The target is a DUF3078 domain-containing protein from Cytophagales.

Target sequence: MLCKTLYAAALVGCTLTAAAQDPTTTQVTTNFKDTVSVKKDTTYWQKSITGGINLNQASFSNWVGGGVNSIAIGGVVAARALYEKGKTSWDNTADFQLGYITQRGVTRKSSDQLIIISVVGHKIAPKWDLFASGTFNSFFAPGFVYDKLPAGRSDFKVSSFFAPAQLTLAWGVAYKPNDEFSLRLSPFAPRFTFLADDAVRYRTGADGVIIPDPTAKAYGVEAGKSSRSEWLSLQLQAVWNKKLSENISLNARYQLYANYQTLSAIDHRVDLLLTAKLNRYLSTTFGVIALYDKDFFDGLQIQQSLGIGLIYNASTFRKK

Starting minibinder: MSEEQQRQRVARRLFQQQQEQQVLARALAVMDDGSYSAERKEKILRLYNKVRMSSAQGDSSSF

Modelled complex:
């Protein structure tokens, strides 16, 4: 235990939790904070740890040659440290995701990502900020596939720690006309992709068989290289959050990424998320993702999904 | 307000994770179906990876 910081650590959780009357605050998130005693010298920092889990089922029409049902569980632990003083802000988040899916009796890890985002902002006019940001994500532990492998092979590693990892830096201006909308334009947003494990390289053979291939490009990183750098790129991000009613909200997000040397291959992503809160802890969500990336496929790729999740939140943000 | 922002961020992360899981389930079903071409099977795997990698990008700046 941290001997240098032993006083007052647990008192905060009990007092604030009782005042908030939030009995469903996850014990896992609360327990993370019990081991840390941090002396706060100012009121400029706000900190939180928030957790959530979901359980979902994917079902297909059961007709001749039909689909396979699956069950999945996922969880997120999300930490945030936000500094605000005068016109300056520094917003830091660290999220850890872990998910598993069971399909045809095979359980596999469907995700594990560490996502760290740090954004510094400075207000230069009403509704206008300068900003600089860094977004880092990496897979955490080995991920495997078990299907469509060569004879004699029972699994194949397709991802691992730092394979891949991605770092995107960006700076520019942000337009925030109100509390519901923000737009960020970054004329220069370099992106770096890392691959620290060559064992994840493969090619796809006949009928989709996965064949290990150390000469194959993986996650955009050429064989013989451990990284890919995109120095001169443009990034645009727009977010719209709207409460349609007390229990219904809409989140719309647009992301554009363009490499100045290949402007014919601009990446576009739209996320639309319509959430209906069923009670304090249970929500249903309908979402649409649209992707456009000429380097990977012709035309717009659209996916719709409807989900039901148990959202379990705990937070210790101070009053604002 | 701050608590609401954190709850919404986690909800979005969970939903993104759910979407990734559903894309994976579809990709596995496509991989097992012999009526799909090898090209189509490769594309669905690339879509799965693209969805996973692009989901990391827009968290704190939106709240």
């Amino acid at each position: 235990m941290l001997c240098k910081t032993l006083y007052a650590a647990a008192l905060v959780g009990c007092t604030l939790t009782a005042a908030a009357q939030d009995p469903t605050t996850t014990q896992v998130t609360t327990n993370f904070k019990d081991t840390v005693s941090v002396k706060k010298d100012t009121t400029y920092w706000q900190k939180s740890i928030t957790g959530g889990i979901n359980l979902n089922q994917a079902s297909f029409s059961n007709w001749v040659g039909g689909g396979v049902n699956s069950i999945a569980i996922g969880g997120v632990v999300a930490a945030r440290a936000l500094y605000e003083k005068g016109k300056t802000s520094w917003d830091n988040t660290a999220d850890f995701q872990l998910g598993y899916i069971t399909q045809r009796g095979v359980t596999r890890k469907s995700s594990d990502q560490l996502i760290i985002i740090s954004v510094v902002g400075h207000k230069i006019a009403p509704k206008w900020d300068l900003f600089a940001s860094g977004t880092f994500n990496s897979f955490f532990a080995p991920g495997f596939v078990y299907d469509k492998l060569p004879a004699g092979r029972s699994d194949f590693k397709v991802s691992s720690f730092f394979a891949p990892a991605q770092l995107t830096l960006a700076w520019g201006v942000a337009y925030k006309p109100n509390d519901e909308f923000s737009l960020r334009l970054s004329p220069f947003a370099p992106r770096f992709t890392f691959l620290a494990d060559d064992a994840v390289r493969y090619r796809t053979g006949a009928d989709g068989v996965i064949i290990p291939d150390p000469t194959a490009k993986a996650y955009g990183v050429e064989a013989g290289k451990s990284s890919r750098s995109e120095w001169l790129s443009l990034q645009l991000q727009a977010v719209w959050n709207k409460k349609l009613s007390e229990n219904i909200s809409l989140n719309a997000r647009y992301q554009l990424y363009a490499n100045y040397q290949t402007l014919s291959a601009i990446d576009h992503r739209v996320d639309l998320l319509l959430t209906a809160k069923l009670n304090r802890y249970l929500s249903t969500t309908f979402g649409v993702i649209a992707l456009y990336d000429k380097d990977f496929f012709d035309g717009l790729q659209i996916q719709q999904s409807l989900g039901i999740g148990l959202i379990y939140n705990a937070s210790t943000f101070r009053k604002k | 307000m701050s608590e609401e922002q954190q709850r919404q961020r986690v909800a979005r992360r969970l939903f993104q994770q759910q979407q990734e899981q559903q894309v994976l389930a579809r990709a596995l079903a496509v991989m097992d179906d012999g009526s799909y071409s090898a090209e189509r099977k490769e594309k669905i795997l690339r879509l799965y990876n693209k969805v996973r990698m692009s989901s990391a990008q827009g968290d704190s700046s939106s709240f």

None of these binders was made or assayed; their structures and binding effects are all predictions.

## Trial 1: L14F/R46V

The L14F/R46V form was predicted to perform on a par with the starting design, which remained the baseline. In helix 1, Phe14 kept most of leucine's packing against the target's strands, including Ile53 and Val76, and traded Gly75 for Gly309 and Ile311. In helix 2, Val46 rested against target Phe296 as arginine had, suggesting that this contact needed no charge.

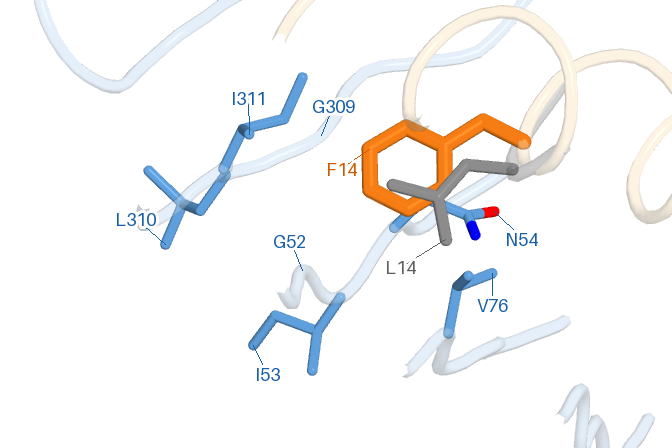
L14F beside target Ile53, Val76 and Ile311, with the old side chain gray, the new one orange and target residues blue. The close-ups each come from a single predicted structure, whose polar contacts are dashed; a bond that most other predictions lack is treated as absent in the text.

## Trial 2: Q21L/F63V

For Q21L/F63V, the computed effect was a large decrease in binding, with no reliable placement of the binder. Its Gln21, in helix 1, had hydrogen-bonded to target Asn56, Ser110 and the Ile73 backbone, which leucine's side chain cannot do. Its terminal Phe63 had only grazed the target, making Q21L the likelier cause, though neither change was tested alone.

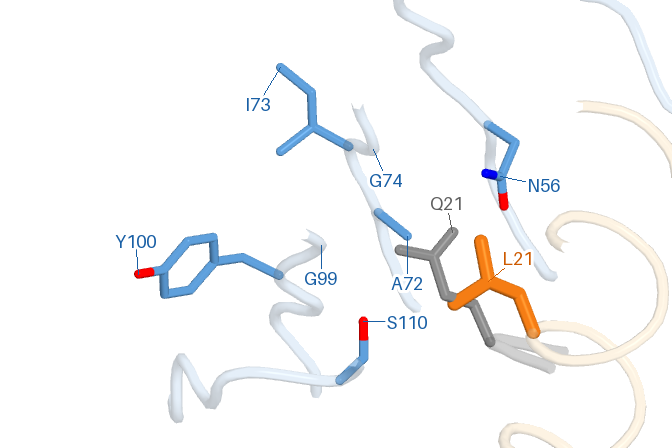
Q21L, overlaid on the earlier pose, near target Asn56, Ile73 and Ser110.

## Trial 3: R7T/Q22Y/M31T

Adding R7T/Q22Y/M31T to helix 1 was expected to weaken binding. Thr7 gained packing against target Ile311, while binder Tyr22 stayed peripheral. Binder Thr31 replaced methionine's packing against target Lys148 and Gly208 with a backbone hydrogen bond to Lys148, and binder Gln21 lost its bond to target Asn56. The losses may have outweighed the gains.

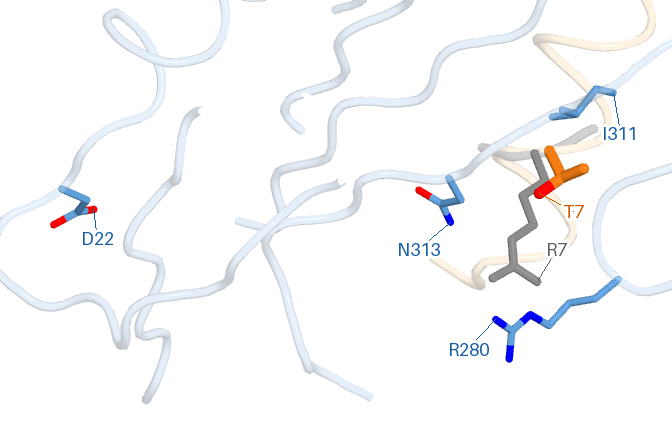
R7T with target Arg280, Ile311 and Asn313.

## Trial 4: A25G/K41G

The A25G/K41G changes severely compromised predicted affinity and left the binding mode uncertain. Ala25 in helix 1 had made little contact, but Lys41 in helix 2 had held target Asp207 through a salt bridge and a hydrogen bond to its backbone. Glycine removed that side chain, and its flexibility may also have loosened both helices.

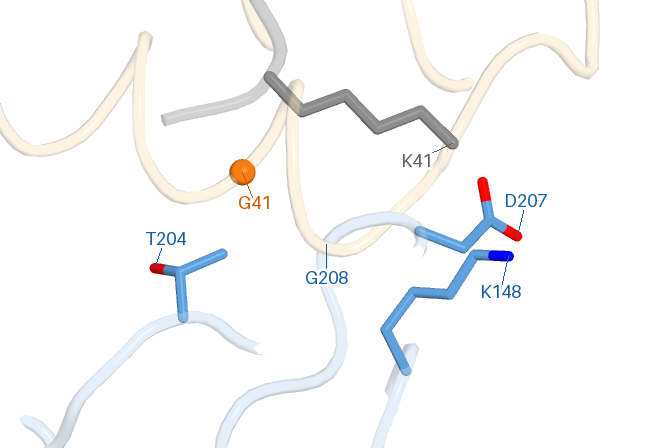
K41G, overlaid on the earlier pose, near target Lys148 and Asp207.

## Trial 5: R9K/K43L/L47E

Next came R9K/K43L/L47E. Modelled binding was greatly diminished, and no convincing complex emerged. Binder Arg9 had formed a salt bridge with target Asp95, while Lys43 and Leu47 in helix 2 had respectively brushed target Phe296 and packed against Phe297. Lysine preserved the charge at position 9, so glutamate beside an aromatic ring was a plausible but unproven cause.

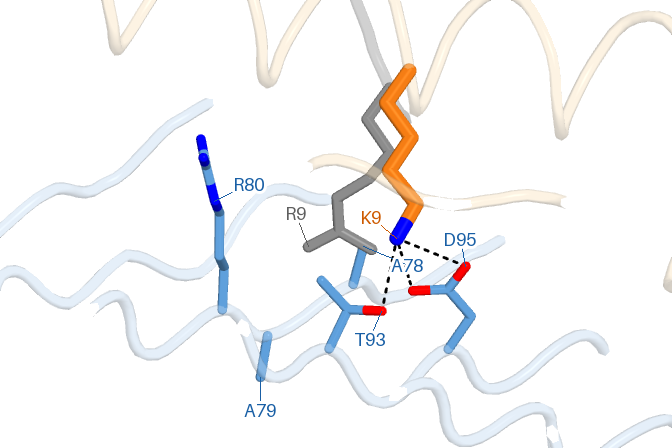
R9K with target Arg80, Thr93 and Asp95.

## Trial 6: Q17H/S54H

With Q17H/S54H, the binder was predicted to bind far less avidly and could not be placed with confidence. Its Gln17 had hydrogen-bonded to target Ser111 and the backbones of Gly75 and Leu98, and its Ser54 to target Arg269. A rigid histidine ring may have fitted poorly at either site.

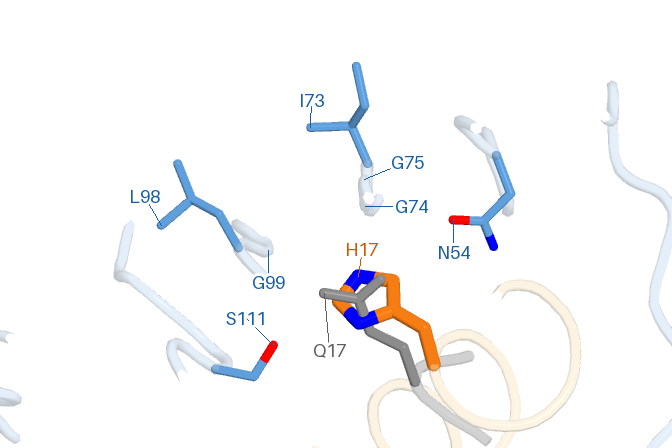
Q17H, overlaid on the earlier pose, near target Gly75, Leu98 and Ser111.

## Trial 7: Q6E/N49E

The Q6E/N49E form was predicted to outperform the starting design and became the baseline. In helix 1, Glu6 kept glutamine's packing against target Arg80 and added a salt bridge to it. In helix 2, Glu49 stayed against target Tyr219 and, being longer than asparagine, could reach Tyr202 with a hydrogen bond. Binder Leu45 also gained packing against target Ile210. Either glutamate, or both, could explain the improvement.

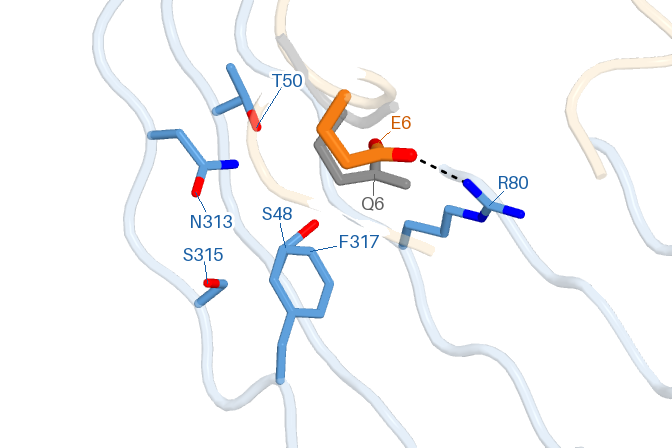
Q6E with target Ser48, Thr50 and Arg80.

## Trial 8: F15Y/Q22T/M31W

Computed binding decreased with F15Y/Q22T/M31W. Binder Phe15 had covered a largely nonpolar target patch of Leu273, Thr285, Gly287, Ile289 and Ser305; tyrosine kept only Leu273 and Gly287. Further along helix 1, Thr22 lost glutamine's hydrogen bond to target Gln303, and binder Trp31 lost methionine's packing. All three sites suffered, so none could be singled out.

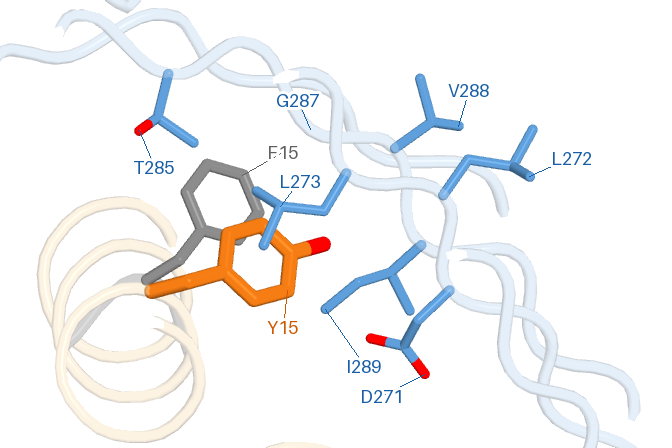
F15Y with target Leu273, Gly287 and Ile289.

## Trial 9: R12D/E49W/S61F

Introducing R12D/E49W/S61F was expected to make binding weaker. Binder Asp12 turned a like-charge pairing with target Arg253 into a salt bridge, and Phe61 in the binder's tail gained packing against target Arg184. However, binder Trp49 lost the hydrogen bond to target Tyr202, and helix 2 lost packing against target Thr204 and Ile210. The new salt bridge apparently could not compensate.

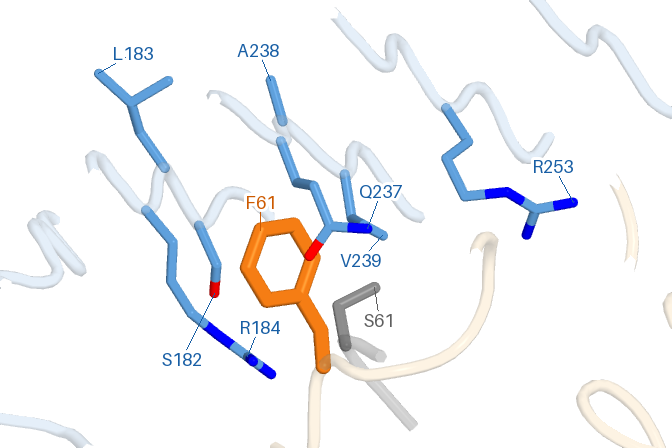
S61F with target Arg184, Gln237 and Arg253.

## Trial 10: A56G/D59A

The A56G/D59A changes left predicted affinity about the same and were not kept. Late in helix 2, Gly56 gave up alanine's packing against target Ile115 and Asn137, while binder Ala59 lost a salt bridge to target Arg253. Those contacts may have mattered little, or been offset by new ones, such as a hydrogen bond from binder Arg52 to target Ser159.

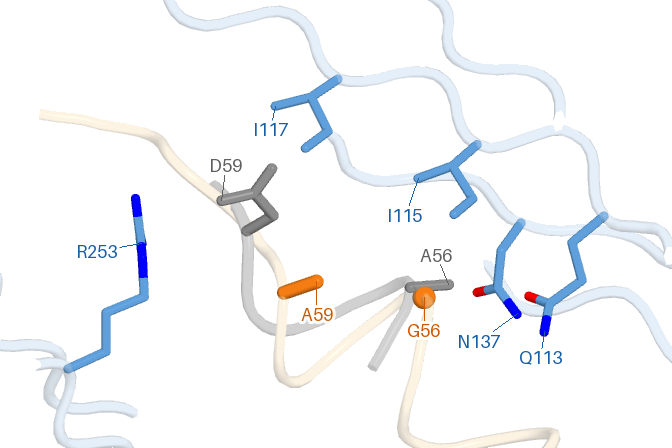
A56G/D59A with target Ile115, Asn137 and Arg253.

## Trial 11: Q16F/F63H

This trial examined Q16F/F63H. Modelled binding was essentially unaffected, and the baseline stood. Binder Phe16 lay against target Asp271, Leu273 and Ile289, where glutamine had made little contact. At the binder's terminus, His63 lost phenylalanine's packing against target Val119 and Arg184. Gain and loss may have cancelled.

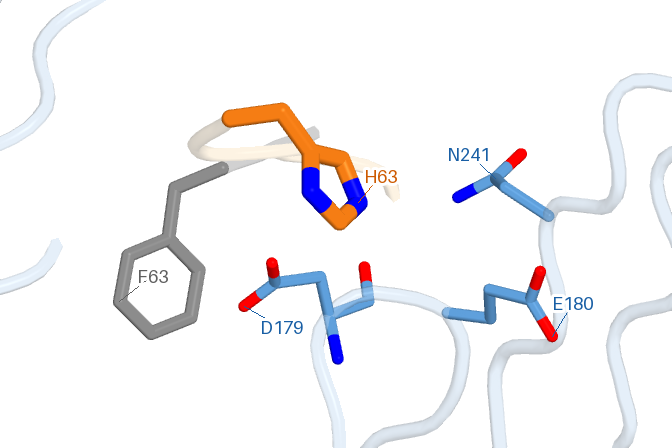
F63H near target Asp179 and Asn241, with the old binder overlaid on the new pose.

## Trial 12: Q8K/F15L

With Q8K/F15L, the binder was predicted to hold the target less avidly. Its Lys8 lost glutamine's hydrogen bond to target Ser249. Its Leu15 still met target Leu273, Gly287 and Ile289, but no longer Thr285 or Ser305. Like tyrosine, leucine covered less of this patch than phenylalanine, though neither replacement was tried alone.

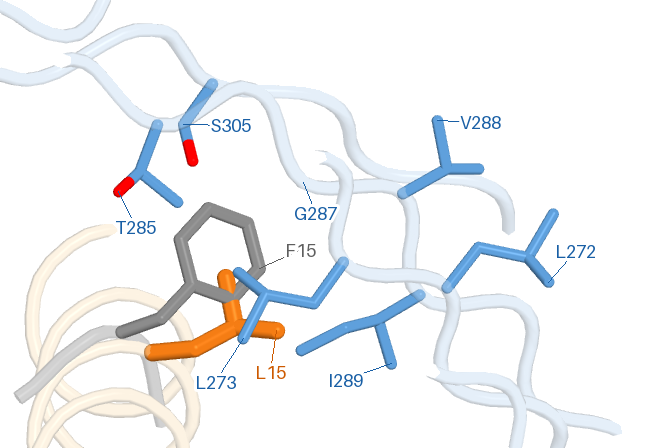
F15L with target Leu273, Thr285, Ile289 and Ser305.

## Trial 13: Q18L/L24F

The Q18L/L24F form performed far worse than the baseline in the prediction, with no dependable bound arrangement. Binder Gln18 had hydrogen-bonded to target Asn54, Ser305 and the Leu306 backbone, and binder Leu24 had rested against target Ser110. Leucine at 18 may have stranded those polar partners, while phenylalanine at 24 may have caused crowding.

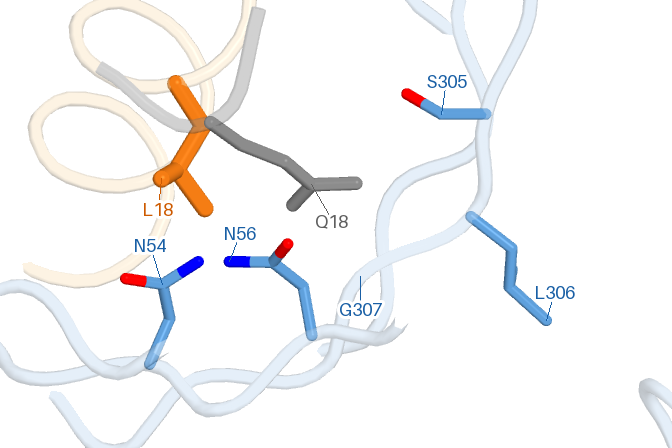
Q18L, overlaid on the earlier pose, near target Asn54, Ser305 and Leu306.

## Trial 14: Q22R/A38D/K41A

Q22R/A38D/K41A brought a steep decrease in computed binding and left the binder's position unresolved. Its Gln22 had hydrogen-bonded to target Gln303. In helix 2, K41A removed the salt bridge to target Asp207, while A38D put a negative charge nearby, possibly turning attraction into repulsion. As in trial 4, the loss of binder Lys41 was not isolated.

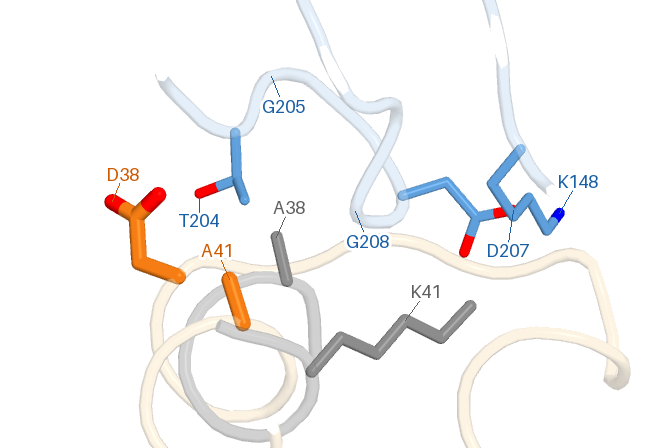
A38D/K41A, overlaid on the earlier pose, near target Lys148, Asp207 and Gly208.

## Trial 15: Q19F/G58S/F63Q

Adding Q19F/G58S/F63Q was expected to tighten binding, and this variant became the baseline. In helix 1, Phe19 extended glutamine's packing against target Ile289 to Leu291 and Gln303, a mostly nonpolar surface that plausibly suited the ring. Binder Ser58 gained packing against target Arg269, and binder Gln63 exchanged phenylalanine's packing for a backbone hydrogen bond to target Arg253. The three contributions could not be separated.

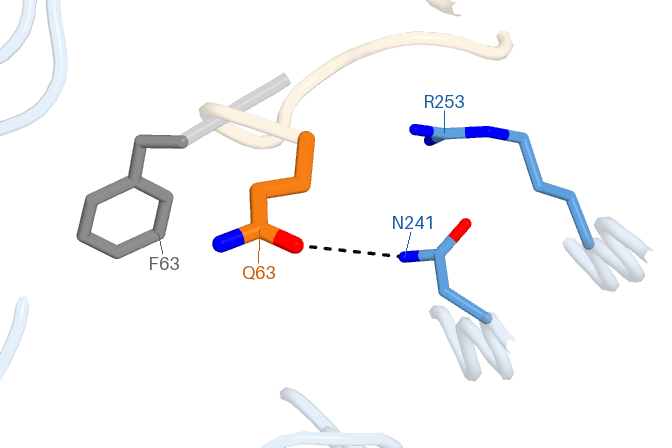
F63Q near target Asn241 and Arg253, with the old binder overlaid on the new pose.

## Trial 16: E6V/A25M/L45V

The E6V/A25M/L45V changes sharply reduced predicted affinity. Binder Val6 touched target Thr50 but lost the salt bridge to Arg80, and the shorter Val45 in helix 2 no longer reached target Ile210. Two contacts gained in trial 7 were thus undone, and new packing between binder Met25 and target Ile101 apparently could not replace them.

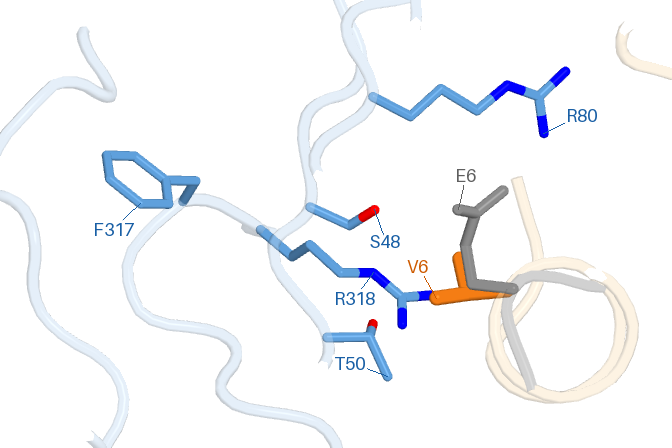
E6V with target Ser48, Thr50 and Arg80.

## What the target wants

The best design overall came from trial 15 and carried Q6E/Q19F/N49E/G58S/F63Q. It was predicted to bind better than the start, with a confidently modelled interface.

Final sequence: MSEEQERQRVARRLFQQQFEQQVLARALAVMDDGSYSAERKEKILRLYEKVRMSSAQSDSSSQ

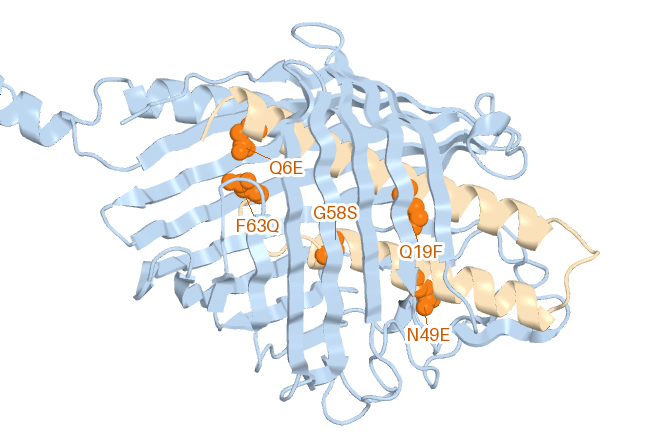
The final complex, with the target pale blue, the binder pale orange and side chains that differ from the start as orange spheres.

Because every trial combined changes, preferences at single positions remain inferences. In helix 1, the predictions favor phenylalanines at 15 and 19 over the target's nonpolar patch around Leu273, Ile289 and Leu291, alongside glutamines at 17, 18 and 21 that hydrogen-bond to its strands. They favor complementary charges, with binder Glu6 facing target Arg80, binder Arg9 facing target Asp95, and binder Lys41 facing target Asp207. In helix 2, they also favor Glu49 beside target Tyr202, and leucines at 45 and 47 against target Ile210 and Phe297.

Binder positions 14, 16, 46, 56, 59 and 63 appeared more tolerant. The predictions argue against replacing the hydrogen-bonding glutamines with leucine or histidine, breaking the salt bridges at 6 and 41, placing glycine at 25 and 41, or putting acidic side chains beside target Asp207 or Phe297.